# Adding a strand to a sheet edge: what a small binder needs on a bacterial metallopeptidase-family protein

The surface covered here is a mixed one. The binder lies along an exposed strand of the target, reaches over a neighbouring loop, and touches helices that carry both acidic and basic side chains. It therefore has to satisfy a strand's backbone, small greasy patches and several charges at once.

The target is a metallopeptidase family protein from bacteria, possibly a single domain of it. Each effect below comes from how a structure prediction model scores the interface; the structures are computed too, and nothing here has been measured.

Target sequence: MRMNRQDFEAVVARALDLIPEDFQPYLAGIPVVVEDEPSDELLDAMEVPLDETLYGLYEGPALDEEVPGFGDLPARIIVYRLPHLEAARNRGELEREVATTVLHEVAHRFGIEEARLEELGWD

Starting binder: RIDIDYDGNGYEAETDNYLAIYDKEDKELTIYNKKTGKTETFKIDEDDLRALFTENDNLYIIIYEDDSSYIYKIPKER

The predicted pose of the binder on its target:
């Protein structure tokens, strides 16, 4: 589907509301950053197959870090706009897929098990 | 979306625990945490402040910078 950046920003804001209340505190203070697409360099570095892409990326301290060290990057969750637009058929599906992307990146940050996400219907 | 209502000097949004004020003249967004008394201030051109609003006691801020959009949600959790 097609959507300008400003409308996609609103999609992201709605997607954050879809995330279960138990996980909402994990989002506090961590921006979701919208970029159009992952770079070829990033895809190569992460060894993403040529027929695949990335929908999101967590940047920041490792999961077992309690406090970022000096020189560590601030925590942020990147959401890639064009991959989501290509996969989604309508705005409701887009909002849910963005929420799924964000929740999975948060799970990696805070050590939340994939089985717990599947229990809540997030897979 | 910006939830404004002020006299032309700026924009504001308020939840039970937070007050966010954007000053047009100083180009500063200030976020007050009412529970701790702490403030944070950000220098942002008005055109780059894309949203400042509340919904269900959540505070939403959208900032555009360097071809990227930054979406913050400060939830009602305390």
């Amino acid at each position: 589907m097609r959507m300008n950046r400003q409308d996609f920003e609103a999609v992201v804001a709605r997607a954050l509301d879809l995330i279960p209340e138990d996980f909402q505190p994990y989002l506090a203070g961590i921006p979701v950053v919208v970029e159009d697409e992952p770079s070829d360099e990033l895809l190569d570095a992460m060894e993403v197959p040529l027929d695949e892409t990335l929908y999101g990326l967590y940047e920041g301290p490792a999961l077992d870090e309690e406090v970022p060290g000096f020189g560590d990057l601030p925590a942020r969750i990147i959401v890639y706009r064009l991959p989501h637009l290509e996969a989604a058929r309508n705005r409701g599906e887009l909002e849910r897929e963005v929420a799924t992307t964000v929740l999975h990146e948060v799970a990696h940050r805070f050590g939340i098990e994939e089985a717990r996400l599947e229990e809540l219907g997030w897979d | 979306r910006i939830d404004i209502d002020y006299d032309g000097n700026g924009y504001e949004a308020e939840t039970d625990n937070y007050l966010a004020i954007y000053d047009k003249e100083d180009k500063e967004l200030t976020i007050y945490n009412k529970k701790t008394g702490k403030t944070e201030t950000f220098k942002i051109d008005e055109d780059d402040l894309r949203a400042l609003f509340t919904e269900n006691d959540n505070l939403y801020i959208i900032i555009y910078e360097d071809d990227s959009s930054y979406i913050y949600k400060i939830p009602k959790e305390r």

In the starting design, binder strand 7 does most of the work. Ser69 and Ile71 pair backbone to backbone with target Val34 and Val32. Tyr70 and Tyr72 lie on target Pro31, and Lys73 forms a salt bridge with target Asp17. Strand 6 adds Tyr60 at Asp17, Ile62 at Glu9 and Tyr64 at Arg5. Each candidate below is compared with the working design, meaning the best one so far.

## The start of strand 7 and the C-terminal tail

The first candidate carries p.Ser68Tyr, at the start of binder strand 7, and it ranks lower than the working design. Ser68 only grazes target Arg5, Val33, Val34 and Glu35. Tyr68 settles more firmly against Val33 and Glu35, so the mutation adds contact and still loses ground. The contacts don't explain why. The starting design stays in place.

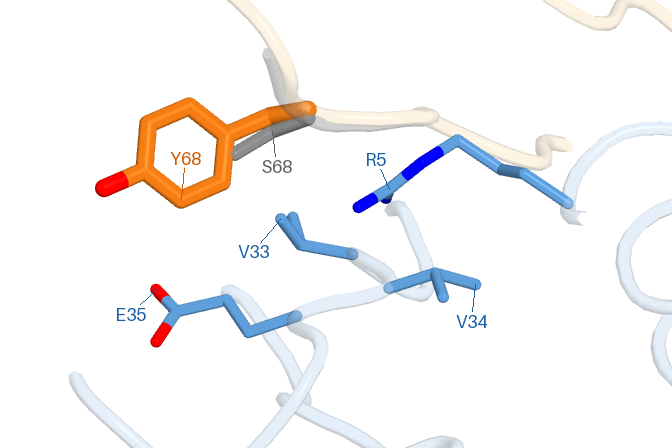
Close-up of p.Ser68Tyr with target Arg5, Val33, Val34 and Glu35; the old side chain is gray, the new one orange and the target's residues blue. Here and below, any dashes link polar atoms that lie close in one sampled model; the text follows the consensus of the predictions, so the two can differ.

Next is p.Lys76Met, in the binder's C-terminal loop. It is predicted to weaken binding, and the working design is unchanged. Lys76 has no lasting contact with the target, while Met76 gains a backbone-to-backbone hydrogen bond with target Gly29. The whole binder also moves. Phe53 now meets Ala13, Asn56 hydrogen-bonds to Asp17 and Ile71 reaches Glu9, but Tyr60 loses its packing on Asp17, Tyr64 leaves Arg5 and Ser69 leaves Val34. The cost may lie in that exchange rather than in the methionine side chain itself.

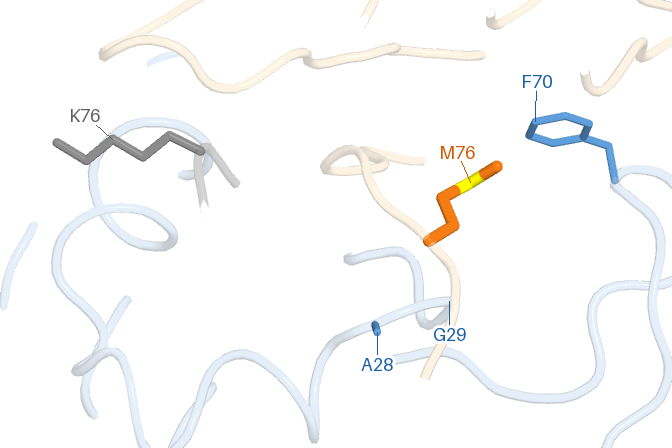
Close-up of p.Lys76Met, with the old binder laid onto the new pose, and target Ala28, Gly29 and Phe70.

One residue further along the same loop, p.Glu77Tyr is also predicted to destabilize the complex, so it is not kept. Neither Glu77 nor Tyr77 holds a steady contact with the target. The differences appear elsewhere: Tyr60 shifts its packing from Asp17 to Ala13, Pro75 comes away from Ala28, and binder Glu55 no longer sits near the like-charged Asp17. That last change should help if anything, so the lost packing is the likelier cost, though the link to position 77 is indirect.

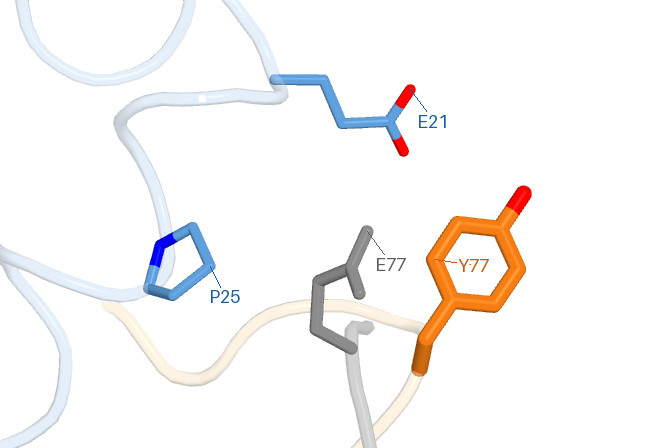
Close-up of p.Glu77Tyr with target Glu21 and Pro25.

## The loop before strand 7, and the aromatic side chains around it

The candidate with p.Asp67Glu, in the loop leading into strand 7, ranks level with the working design, which is retained. The backbone of Asp67 hydrogen-bonds to target Arg5; with Glu67 that bond is gone and only a light touch on Arg5 remains. The negative charge is the same in both, which may be why so little changes.

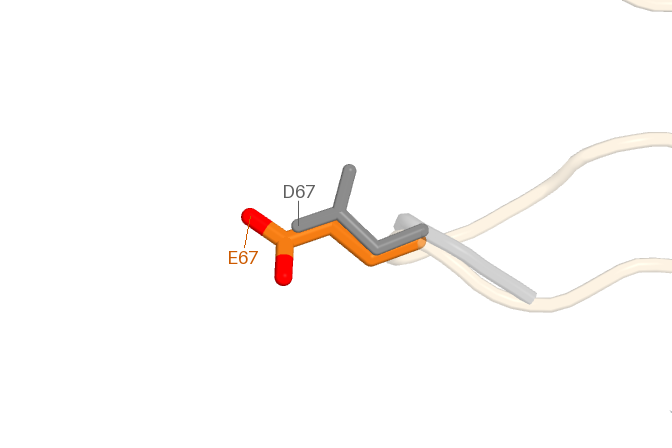
Close-up of p.Asp67Glu, with no target residue near enough to be drawn.

With p.Tyr70Phe, in the middle of strand 7, the modelled interaction gets weaker, and the working design stands. The ring keeps its place on target Pro31 and Val33 and even gains Arg76. What the mutation removes is the hydroxyl group, and Tyr60 loses its packing on Asp17 as well. Tyr70 makes no listed hydrogen bond through that hydroxyl, so its polarity is only a tentative explanation.

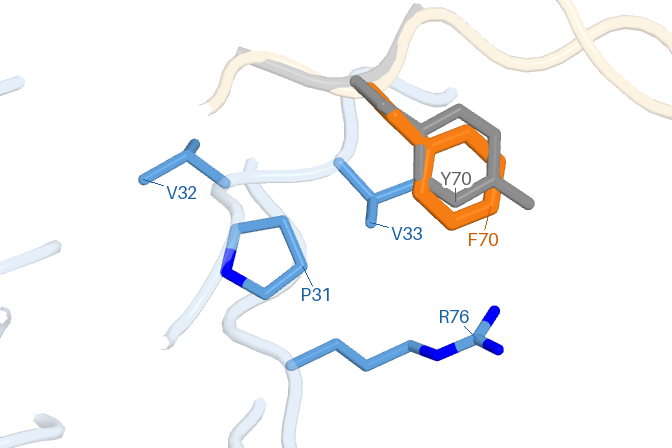
Close-up of p.Tyr70Phe with target Pro31, Val32, Val33 and Arg76.

On strand 6, p.Tyr64Ile makes no clear difference to predicted affinity, and the working design carries on as before. Tyr64 packs against target Arg5; the smaller Ile64 lets go of it and only brushes Glu9. Binder Arg50 picks up Gln6, while Pro75 loses Ala28. The packing on Arg5 seems to be worth little on its own.

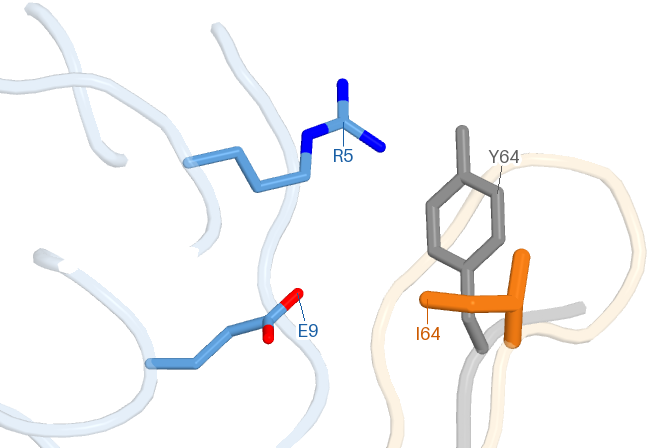
Close-up of p.Tyr64Ile with target Arg5 and Glu9.

## Strand 5 beside the helix, and the proline after strand 7

The p.Arg50Lys candidate, on strand 5, ranks far lower, and the working design does not change. Arg50 sits lightly against target Glu9. For the Lys50 version the model finds no placement it trusts, so there are no new contacts to interpret. Both side chains are positively charged, so net charge cannot account for the drop, and the cause stays open.

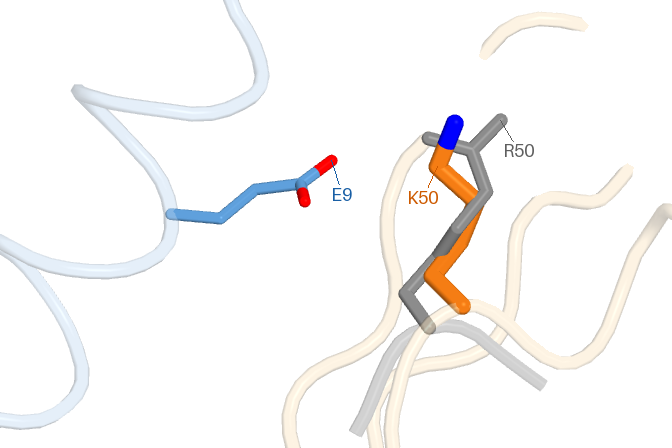
Close-up of p.Arg50Lys with target Glu9.

Just past strand 7, p.Pro75Tyr is predicted to weaken binding severely and is dropped. Pro75 is a compact residue resting on target Ala28. With Tyr75 the model again cannot settle on a reliable arrangement. Tyrosine is much bulkier than proline, and this spot may not have room for it, although without a dependable pose that remains a guess.

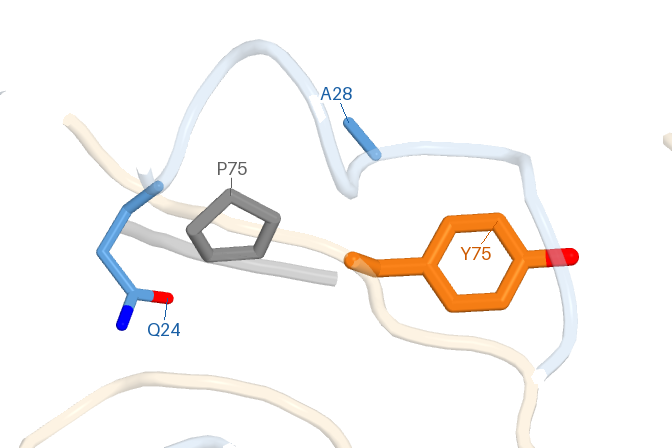
Close-up of p.Pro75Tyr, with the variant laid onto the earlier design's pose, and target Gln24 and Ala28.

## The end of strand 7 over the glycine loop

At the last position of strand 7, p.Ile74Tyr is predicted to stabilize the complex by a wide margin, and it becomes the new working design. Ile74 has no steady partner on the target; Tyr74 lies against Gly29. Around it, Lys73 gains a backbone-to-backbone hydrogen bond with Gly29 and Ile71 reaches Glu9, while the backbone bond from Asp67 to Arg5 disappears. A likely reason is that the broad aromatic ring covers loop surface that isoleucine leaves untouched.

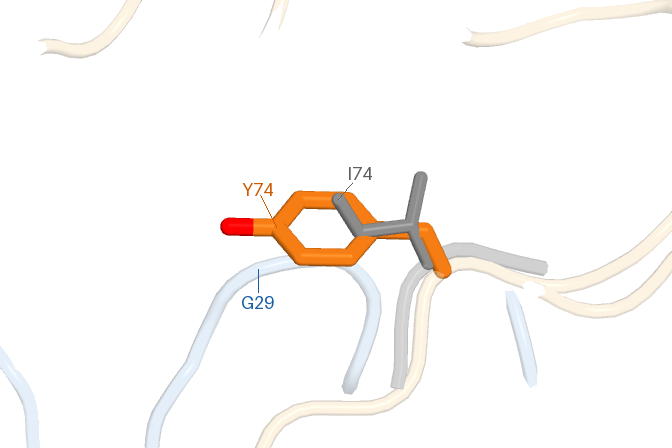
Close-up of p.Ile74Tyr with target Gly29.

Two residues back, in the design that now carries Tyr74, p.Tyr72Pro is expected to reduce affinity sharply, so the mutation is not adopted. Tyr72 packs on target Gly29 and Pro31. The Pro72 version gives no trustworthy pose. Proline has no backbone N–H to offer and fits poorly within a strand, which may upset the strand as well as removing the ring.

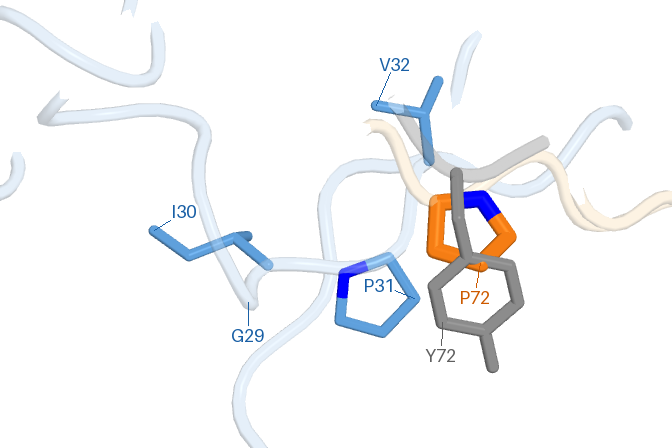
Close-up of p.Tyr72Pro with target Gly29, Ile30, Pro31 and Val32.

## The polar centre, facing the helix acids

On strand 6, the p.Tyr60Gln candidate ranks far below the working design, which keeps Tyr60. That tyrosine both hydrogen-bonds to and packs on target Asp17. Gln60 does neither and rests on Ala13 instead, and Ile71 gives up its own contact with Ala13. Glutamine is polar too, so polarity alone is evidently not enough; losing the contact with the acid is the probable cost.

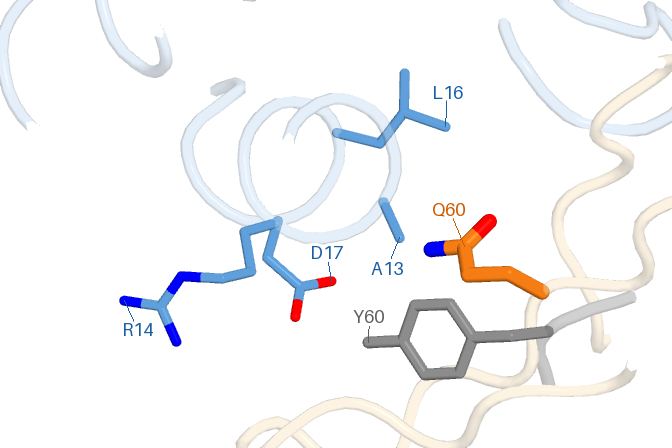
Close-up of p.Tyr60Gln with target Ala13, Arg14, Leu16 and Asp17.

In strand 7, p.Ser69Ala makes the modelled interaction much weaker and is left out. Ser69 hydrogen-bonds to target Glu9, packs on Glu9 and Val34, and pairs with Val34 through its backbone. Ala69 keeps the pairing and the packing on Glu9 but loses the hydrogen bond and the packing on Val34. The neighbours rearrange: Tyr64 moves from Arg5 to Glu9 and hydrogen-bonds there, Tyr70 gains a hydrogen bond to Arg76, Arg50 loses its salt bridge with Glu9, and Ile62 loses its packing on Glu9. Alanine has no hydroxyl, so the simplest reading is that Glu9 misses a polar partner at this position.

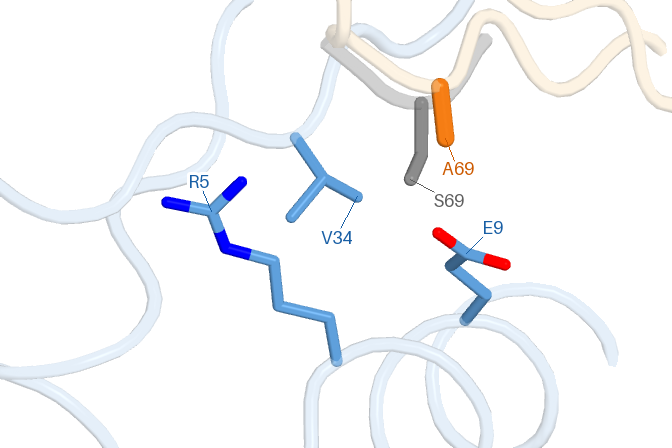
Close-up of p.Ser69Ala with target Arg5, Glu9 and Val34.

The same residue is tested again as p.Ser69Pro, which is predicted to destabilize the complex strongly; serine stays in the working design. No dependable pose comes out, so the fate of each contact is unknown. Proline lacks both the hydroxyl and the backbone N–H, a poor match for a position that pairs with target Val34.

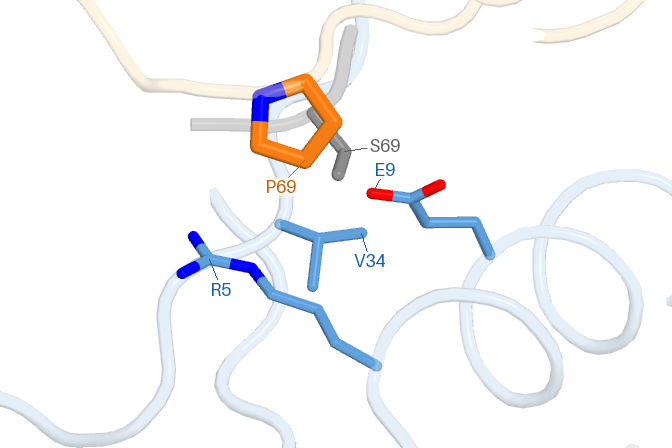
Close-up of p.Ser69Pro with target Arg5, Glu9 and Val34.

Position 50 on strand 5 comes up once more, now as p.Arg50Glu. This candidate ranks higher, a plain gain, and becomes the working design. With Tyr74 present, Arg50 packs on target Glu9 and forms a salt bridge with it. Glu50 turns to Arg5 for its salt bridge, at the price of sitting near the like-charged Glu9. Tyr72 also gains Ile30 and Tyr74 gains Ala28, while Ile71 leaves Glu9 and Lys73 loses its backbone bond with Gly29. The opposite charge offered to Arg5 probably helps, but it does not explain why lysine fares so badly here when arginine is tolerated.

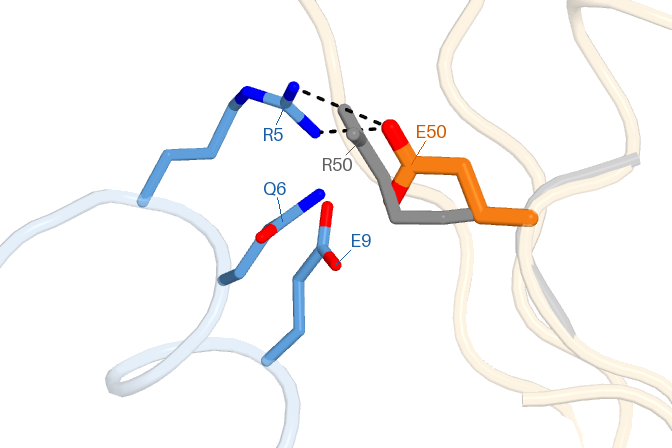
Close-up of p.Arg50Glu with target Arg5, Gln6 and Glu9.

## Back to the loop around Gly29

With Glu50 and Tyr74 both in place, p.Tyr72Trp is expected to reduce affinity, and Tyr72 is kept. The tyrosine packs on target Gly29, Ile30 and Pro31. Trp72 holds on to Gly29 and Pro31 but loses Ile30, and neighbouring Tyr70 loses Pro31. The larger ring system seems to fit this stretch less well than tyrosine does.

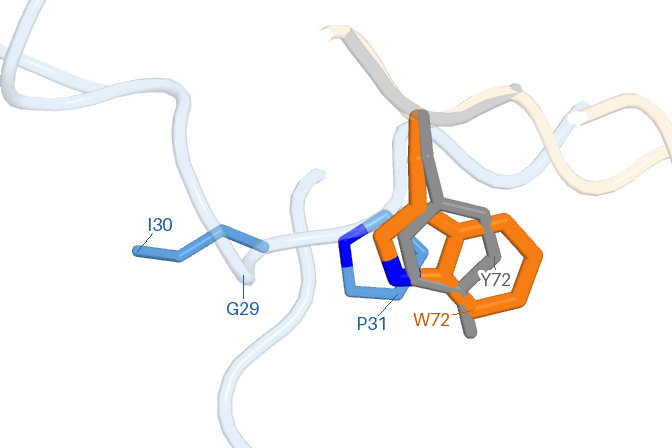
Close-up of p.Tyr72Trp with target Gly29, Ile30 and Pro31.

On strand 4, p.Glu40Gln leaves the predicted strength of binding essentially where it was, so it is not carried forward. Glu40 only skims target Gly29, whereas the side chain of Gln40 hydrogen-bonds to Gly29's backbone. That extra bond appears to add little at this position.

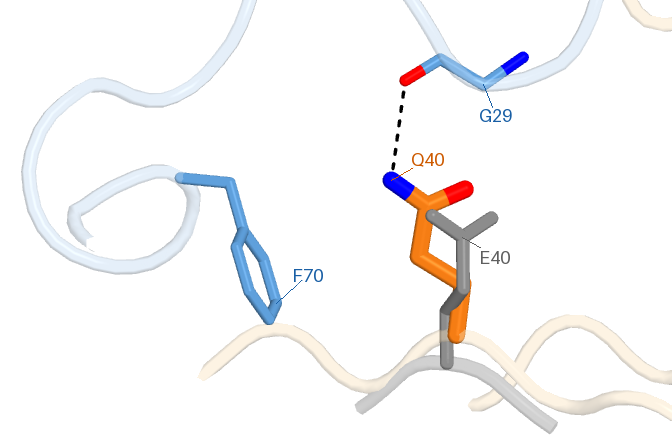
Close-up of p.Glu40Gln with target Gly29 and Phe70.

The best design overall is therefore the starting binder with p.Arg50Glu/p.Ile74Tyr. It ranks far above the start, and its modelled interface is a confident one.

Final binder: RIDIDYDGNGYEAETDNYLAIYDKEDKELTIYNKKTGKTETFKIDEDDLEALFTENDNLYIIIYEDDSSYIYKYPKER

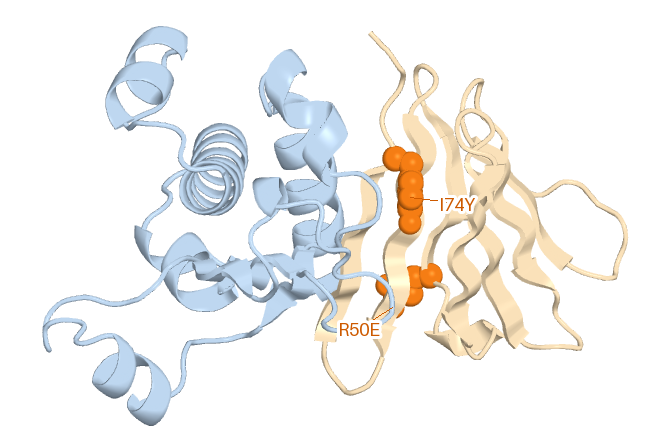
The whole final complex, with the target in pale blue, the binder in pale orange and the side chains that differ from the start as orange spheres.

## What this target wants from a binder

The predictions favor a binder strand laid along the target's Val32–Val34 edge, with each side chain suited to what it faces. Position 69 does best with serine, small and able to hydrogen-bond to target Glu9; alanine and proline both cost a great deal. Positions 70 and 72 favor tyrosine over the Pro31 region. Phenylalanine at 70 and tryptophan at 72 are each worse, so an aromatic ring alone is not sufficient.

At position 74, a tyrosine over Gly29 and Ala28 gives the largest predicted gain. That preference does not extend to every neighbour: tyrosine ranks lower at 68 and much lower at 75, where compact proline is preferred. Position 60 needs tyrosine's combined packing and hydrogen bond at Asp17, which glutamine does not reproduce.

Charge matters at position 50, though not simply. Glutamate facing Arg5 beats arginine once Tyr74 is present, while lysine, tried only before Tyr74, is far worse than arginine. Lys73 with Asp17, Glu55 with Arg14 and Arg78 with Glu21 are further salt bridges in the final model; they look sensible to keep, but no mutation tests them.

Positions 40, 64 and 67 tolerate the single changes tried, so they are reasonable places to vary for other purposes. The tail deserves more care: mutations at 76 and 77 rank lower even though the original side chains hold no steady contact.

Above all, the predictions advise against proline within strand 7, which fares very badly at both 69 and 72, and against assuming that more contact means a better design.